The site on this target, RNA polymerase sigma-70 from Clostridium, poses a mixed chemical problem. Its helices present aliphatic and aromatic side chains close to acidic and basic ones, so a binder has to cover greasy surface without stranding charges away from water or a partner. The binder here is a 68-residue helical minibinder. All the structures and binding effects below are computed predictions, and none is a measurement.

Target sequence: MNDKDIIQGILRKDTSALNNLIDKYGSIIYNVIASVLNGSHENSSIDECVDDVLLCLWNNIDCFSIDKGVLKNWIIVVAKNKALTYKKKLKKDLQNVELESTQINSNENIEESYLEKDRLNEAMILLNNLDEVDKEIFKARYFEDKSISAIAKDLNLSKMAVYNRLSRGRKKLKKIISDKNIELIL

Starting binder: MSSFREIVREKIESVDDEELKRKIVRALKKAGDNSWDTRIEVRILKQEVKKKSPELELVIFILMILSQ

In the starting model, binder helix 1 lies against the target's I125, L126 and C-terminal tail. Helix 3 runs along the target's N-terminal region, including D51 and D52, and helix 4 meets a cluster around the target's F138, Y142 and L173. Every mutation is in the binder, and each trial is compared with the parent, meaning the best design so far.

Trial 1. With R9Y, K29I and I62L, the binder is predicted to hold the target less firmly. R9 rests against the target's I185, whereas Y9 only grazes it. Position 29 stays marginal, and L62 keeps the isoleucine's contact with the target's I177. Elsewhere, binder R43 gains a salt bridge to the target's D51, but F4 loses the target's I182 and I65 loses the target's F138 and Y142. That disturbed packing may be the cost, though it can't be pinned on one mutation.

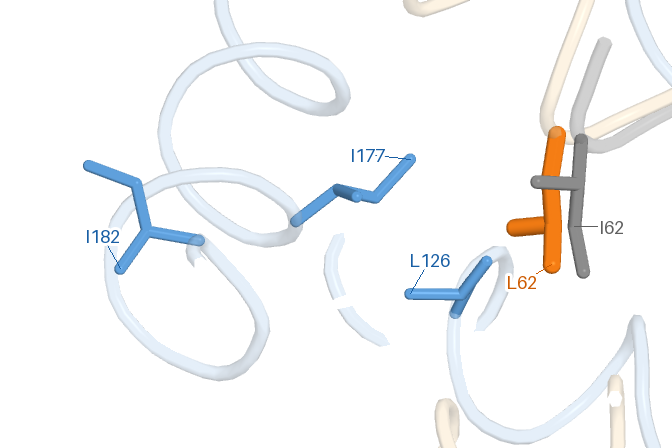
I62L near the target's L126, I177 and I182, with the old side chain in gray, the new one in orange and target residues in blue. Each close-up shows one of several predicted models, with close polar atoms joined by dashes; some don't hold up in repeat predictions, and the text doesn't count them.

Trial 2. Next is Q68D, and this binder is expected to bind about as strongly as the parent, which stays. Both side chains lie against the target's R170, but the aspartate forms no salt bridge with it. The backbone hydrogen bond from binder L66 to the target's K174 disappears at no evident cost.

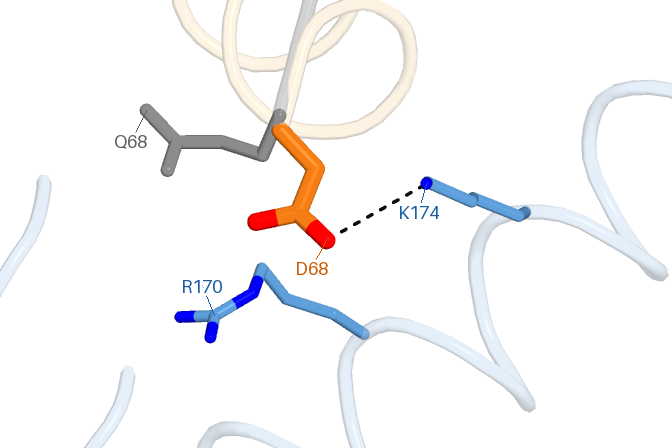
Q68D with the target's R170 and K174.

Trial 3. Introduced into the parent, F4M and E55D produce a large loss in predicted binding. F4 sits against the target's I125, L126, K180 and I182, while loop residue E55 only brushes the target's R119. The variant can't be placed reliably on the target, so there are no new contacts to read. Swapping a broad, rigid ring for a flexible chain is the likelier culprit, but the shorter acid could also upset the loop.

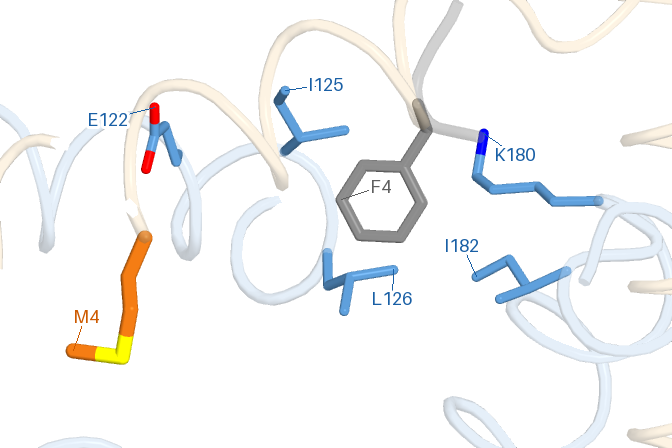
F4M, with the variant overlaid on the parent's pose, near the target's E122, I125, L126, K180 and I182.

Trial 4. The combination of R5M, E41P and Q47E weakens modelled binding. Position 5 shifts from the target's N181 and I182 to I185, position 41 stays peripheral, and E47 loses the glutamine's faint touch on the target's L55. Binder L66 picks up the target's I182 as F4 loses it, and binder D37 ends up near the like-charged D23 of the target. That repulsion could hurt, as could a proline in helix 3, since proline lacks the backbone NH a helix relies on.

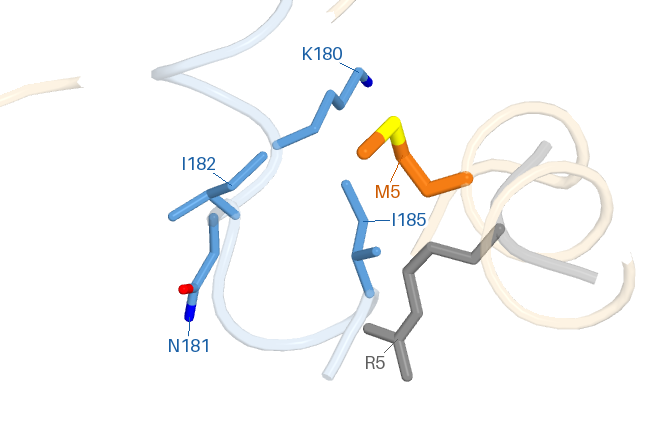
R5M beside the target's K180, N181, I182 and I185.

Trial 5. In silico, the affinity of the D37H and F61Y variant declines relative to the parent. H37 actually adds contacts, keeping the target's N19, reaching I22 and hydrogen bonding to D23. F61, however, nestles among the target's L126, L127, F138, Y142, F143 and L173, and Y61 retains only Y142 and F143. Neighbouring contacts rearrange too, and the salt bridge from binder K50 to the target's D145 goes. My inference is that this greasy pocket has no good place for a hydroxyl.

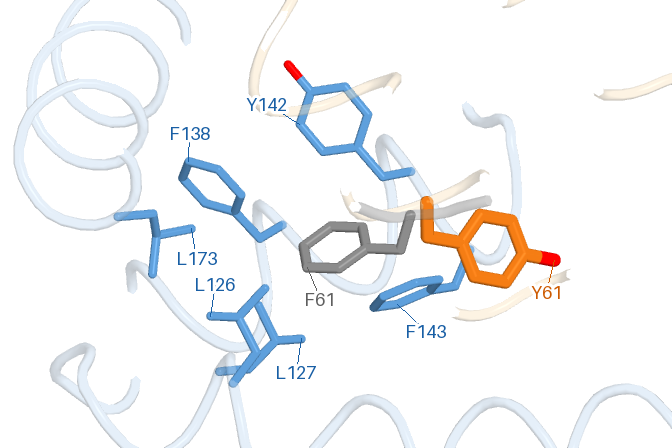
F61Y among the target's L126, L127, F138, Y142, F143 and L173.

Trial 6. With D37Q, F61L and I65E, the binder is predicted to hold the target far less firmly. No trustworthy pose emerges, so only the old contacts can guide us. D37 merely rests on the target's N19, but F61 fills the pocket just described and I65 lies against the target's F138, Y142, R170, L173, K174 and I177. Shrinking one hydrophobic anchor while charging its neighbour plausibly undoes this patch, since a carboxylate is expensive to strip of water.

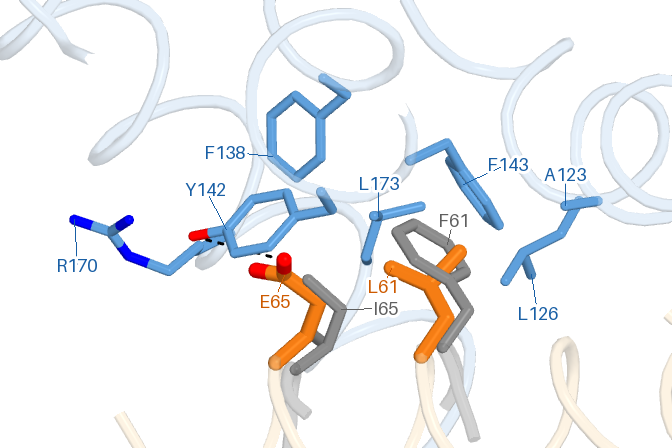
I65E and F61L with the target's A123, L126, F138, Y142, F143, R170 and L173.

Trial 7. R5K alone gives a binder expected to bind about as strongly as the parent, so it isn't kept. The lysine leaves the target's N181 and I182 for I185. Methionine makes the same move in trial 4, which suggests the shift itself is not what hurts there.

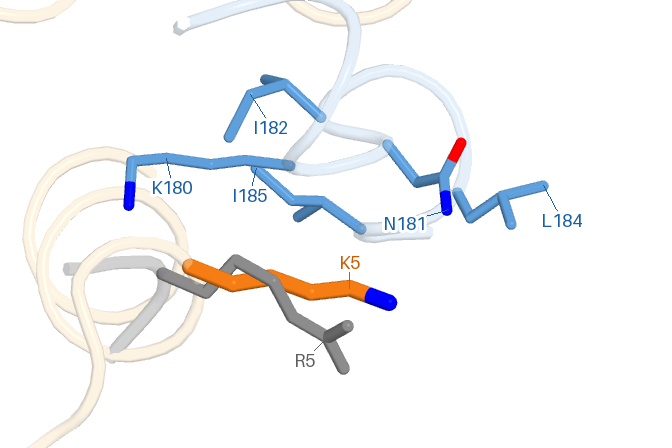
R5K beside the target's K180, N181, I182, L184 and I185.

Trial 8. Introduced together, E41S and I65L produce a loss in computed binding. Position 41 just skims the target's T15 either way. L65 keeps the target's R170, L173 and I177 but gives up F138, Y142 and K174, and binder L66 loses its backbone hydrogen bond. Leucine has the same formula as isoleucine but branches one carbon further out, so a poorer fit against the aromatic rings is the natural reading, although E41S isn't excluded.

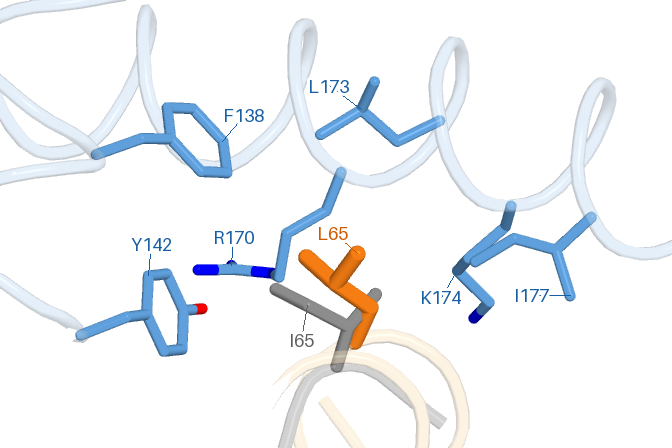
I65L among the target's F138, Y142, R170, L173, K174 and I177.

Trial 9. W36R strengthens predicted binding, and the variant becomes the parent. The tryptophan lies on the target's I22, G26, Y30 and V50. The arginine instead forms salt bridges with the target's D47 and D51, hydrogen bonds to the D47 backbone, and rests against V50 and L54. As a lone mutation, it gets the credit. Arginine probably suits this spot because its hydrocarbon stem covers nonpolar surface while its charged tip satisfies the acids alongside.

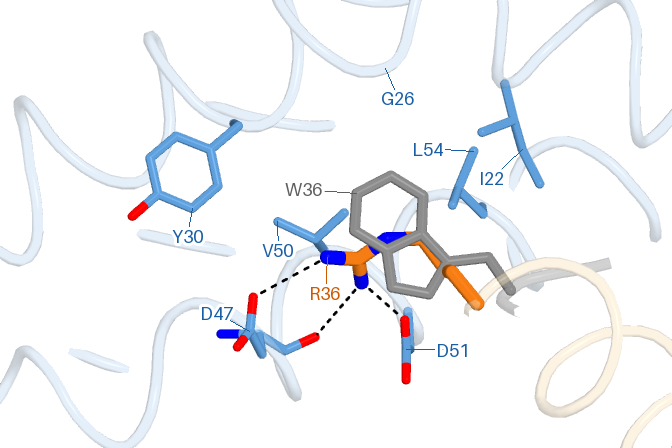
W36R with the target's I22, G26, Y30, D47, V50, D51 and L54.

Trial 10. The modelled affinity of the R5K and E57S variant is on par with the parent, which stays. Position 5 slides from the target's I182 and I185 to L184 and I185. S57 still touches the target's R119 but can't make the glutamate's salt bridge, and the L66 backbone hydrogen bond goes again. That ion pair seems dispensable, perhaps because water competes well for both charges.

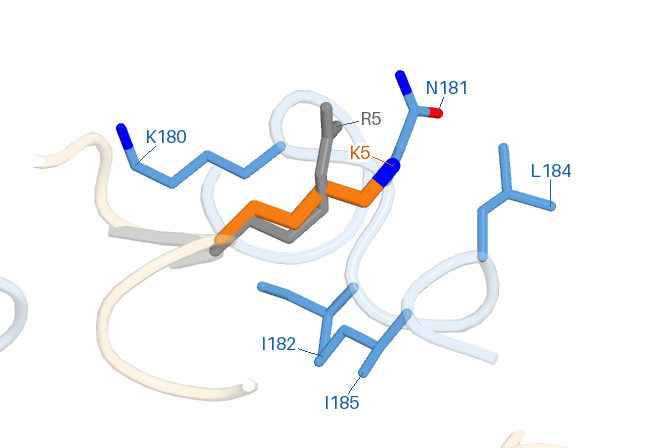
R5K near the target's K180, N181, I182, L184 and I185.

Trial 11. With F4W and M64Q, the binder is predicted to hold the target more firmly, and both are carried forward. W4 keeps the target's I125 and L126 and trades K180 and I182 for I177, N181 and I185. Q64 lies on the target's Y142, as the methionine does. Elsewhere, binder P54 gains a backbone hydrogen bond to the target's R119, I62 reaches the target's L126, and R5 lets go of the target's I182. The larger ring spanning more hydrophobic surface is an attractive explanation, but neither mutation is tested alone.

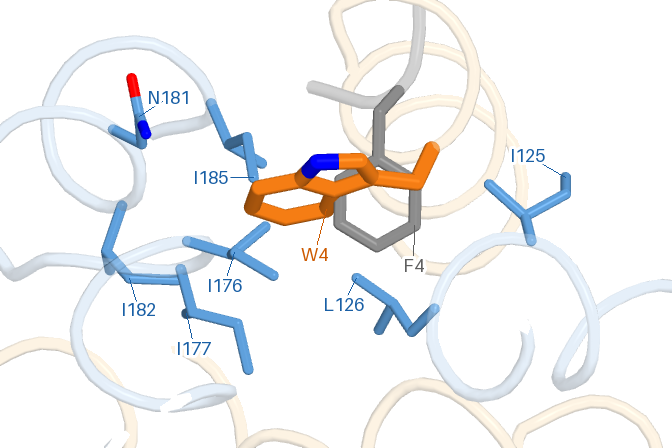
F4W among the target's I125, L126, I176, I177, N181, I182 and I185.

Trial 12. Now come K11R, D37K and L58I, and this binder is expected to bind about as strongly as the parent, so none is adopted here. R11 preserves the salt bridge to the target's E122. K37 settles on the target's N19 and I22, which D37 hardly touches in this parent, but forms no ion pair. Position 58 moves from the target's A123 to E122, and binder Q68 loses the target's R170.

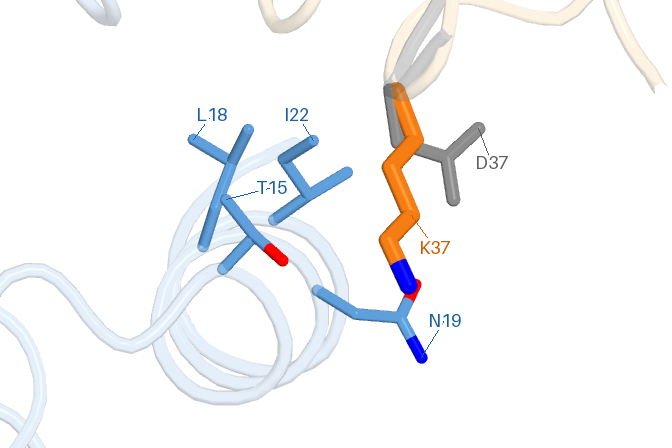
D37K near the target's T15, L18, N19 and I22.

Trial 13. Introduced into the parent, Q68E produces no real change in computed binding and is dropped. The glutamine touches the target's R170 and makes a backbone hydrogen bond to K174. The glutamate instead lies on the target's Y142 and hydrogen bonds to it. As in trial 2, the binder's last residue seems to exchange contacts cheaply.

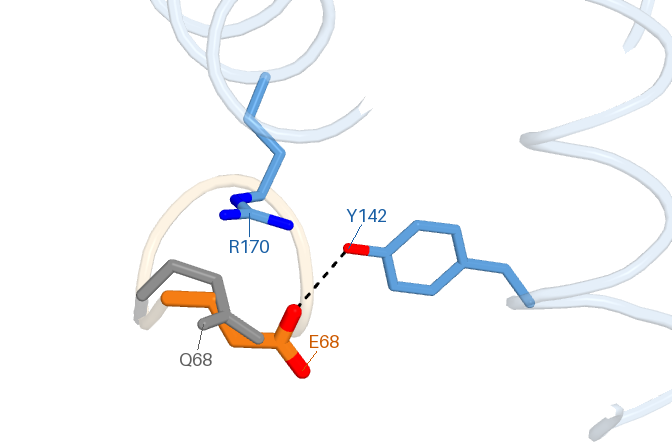
Q68E with the target's Y142 and R170.

Trial 14. K11R with L66M leaves predicted binding essentially unchanged, and the parent stands. Position 11 pairs with the target's E122 as before. M66 keeps the leucine's contacts with the target's I177 and I182 and adds K174 and S178. The wider reach brings no visible benefit, possibly because a flexible methionine pays for being held still.

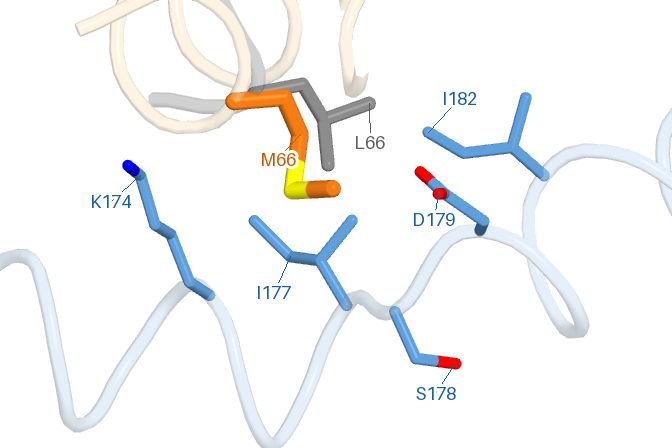
L66M beside the target's K174, I177, S178, D179 and I182.

Trial 15. In silico, the affinity of the K11R, D37K and E57T variant improves over the parent, and it takes over with all three mutations. R11 still pairs with the target's E122. K37 lies on the target's N19 and I22 and this time also forms a salt bridge with D23. T57 gives up the salt bridge to the target's R119 but rests against both R119 and F143, while binder Q68 loses the target's R170.

The neutral trial 12 also contains K11R and D37K, so those two don't guarantee a gain. Threonine's methyl group may add useful packing that serine lacks in trial 10, the new ion pair may help, or both may be needed.

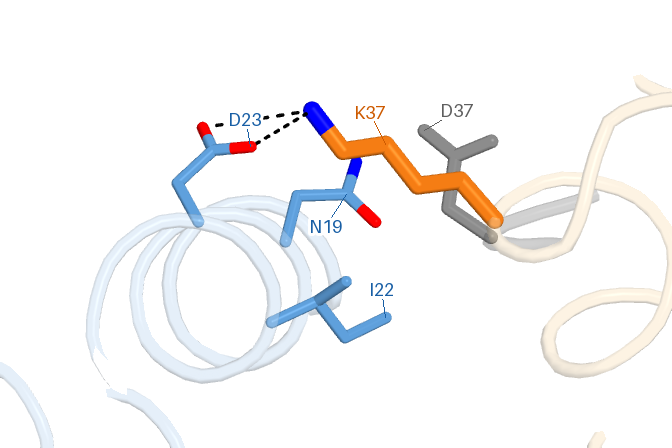
D37K with the target's N19, I22 and D23.

Trial 16. With S3R, I7L and L58I, the binder is predicted to hold the target about as firmly, and the parent is retained. R3 reaches the target's I125, where serine has no lasting contact, and L7 turns a glancing touch on the target's E122 into a closer one. Position 58 stays on the target's A123. These additions at the rim apparently count for little.

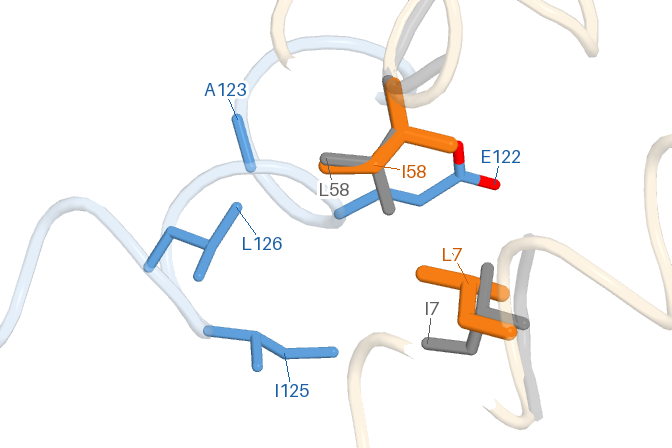
L58I and I7L near the target's E122, A123, I125 and L126.

Trial 17. V25L with L58I gives a binder expected to bind about as strongly as the parent, so neither is kept. Either residue at position 25 lies against the target's terminal L186, and I58 touches the target's E122 as well as A123. Unlike position 65, position 58 seems indifferent to where its side chain branches.

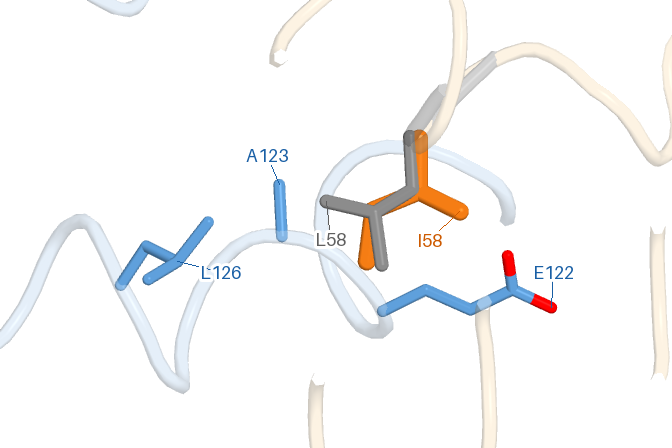
L58I with the target's E122, A123 and L126.

Trial 18. Introduced into the parent, K30R produces no net change in modelled binding and isn't adopted. Neither side chain makes a lasting contact with the target, and the charge is conserved. Binder L58 picks up the target's E122, without evident effect.

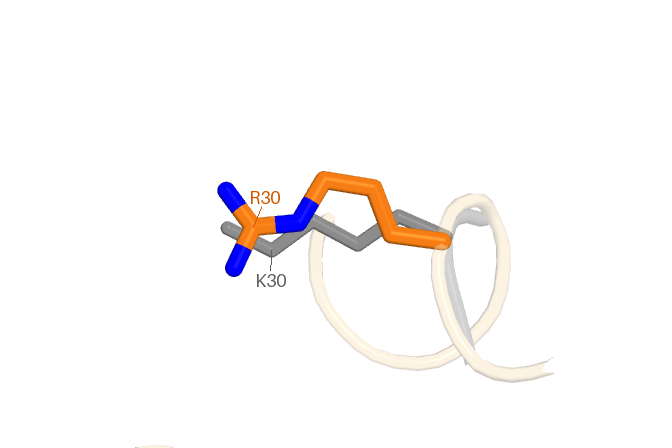
K30R, with no target residue close enough to be drawn.

The best design overall is the one from trial 15, carrying F4W, K11R, W36R, D37K, E57T and M64Q. It is predicted to bind far better than the starting binder, and its interface is modelled with confidence.

Final binder: MSSWREIVRERIESVDDEELKRKIVRALKKAGDNSRKTRIEVRILKQEVKKKSPELTLVIFILQILSQ

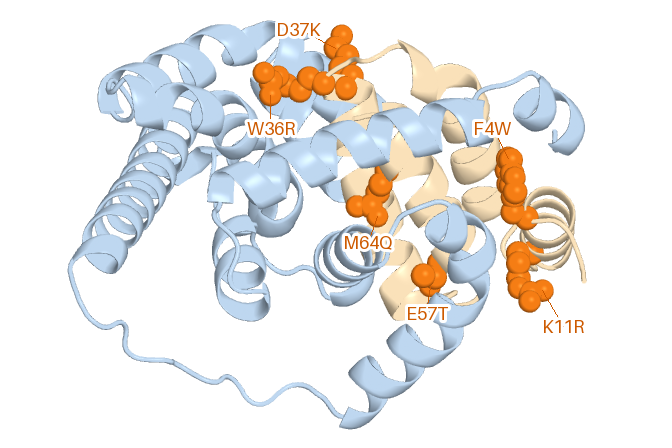
The whole final complex, with the target in pale blue, the binder in pale orange and the side chains that differ from the start as orange spheres.

So what does this target want? The predictions favor a closely fitted hydrophobic core, with phenylalanine at binder position 61 in the pocket lined by the target's L126, L127, F138, Y142, F143 and L173, and isoleucine at 65 beside it. They favor a large aromatic at position 4, with tryptophan in the best design, over the target's I125, L126 and I177.

Along helix 3 they favor long, positive side chains facing the target's acids. The clearest case is arginine at 36, against the target's D47 and D51. Lysine at 37 pairs with the target's D23 and, like threonine at 57, has support only as part of a combination. Binder R39, R43, K46 and K50 meet the target's D51, D52 and D145, though they are never varied. Positions 5, 11, 30, 58, 66 and 68 tolerate the conservative swaps tried.

The things to avoid all come from combined mutations, so treat them as inferences: losing the ring at position 4, adding a hydroxyl or removing bulk at 61, changing the branching or adding charge at 65, and putting proline into helix 3.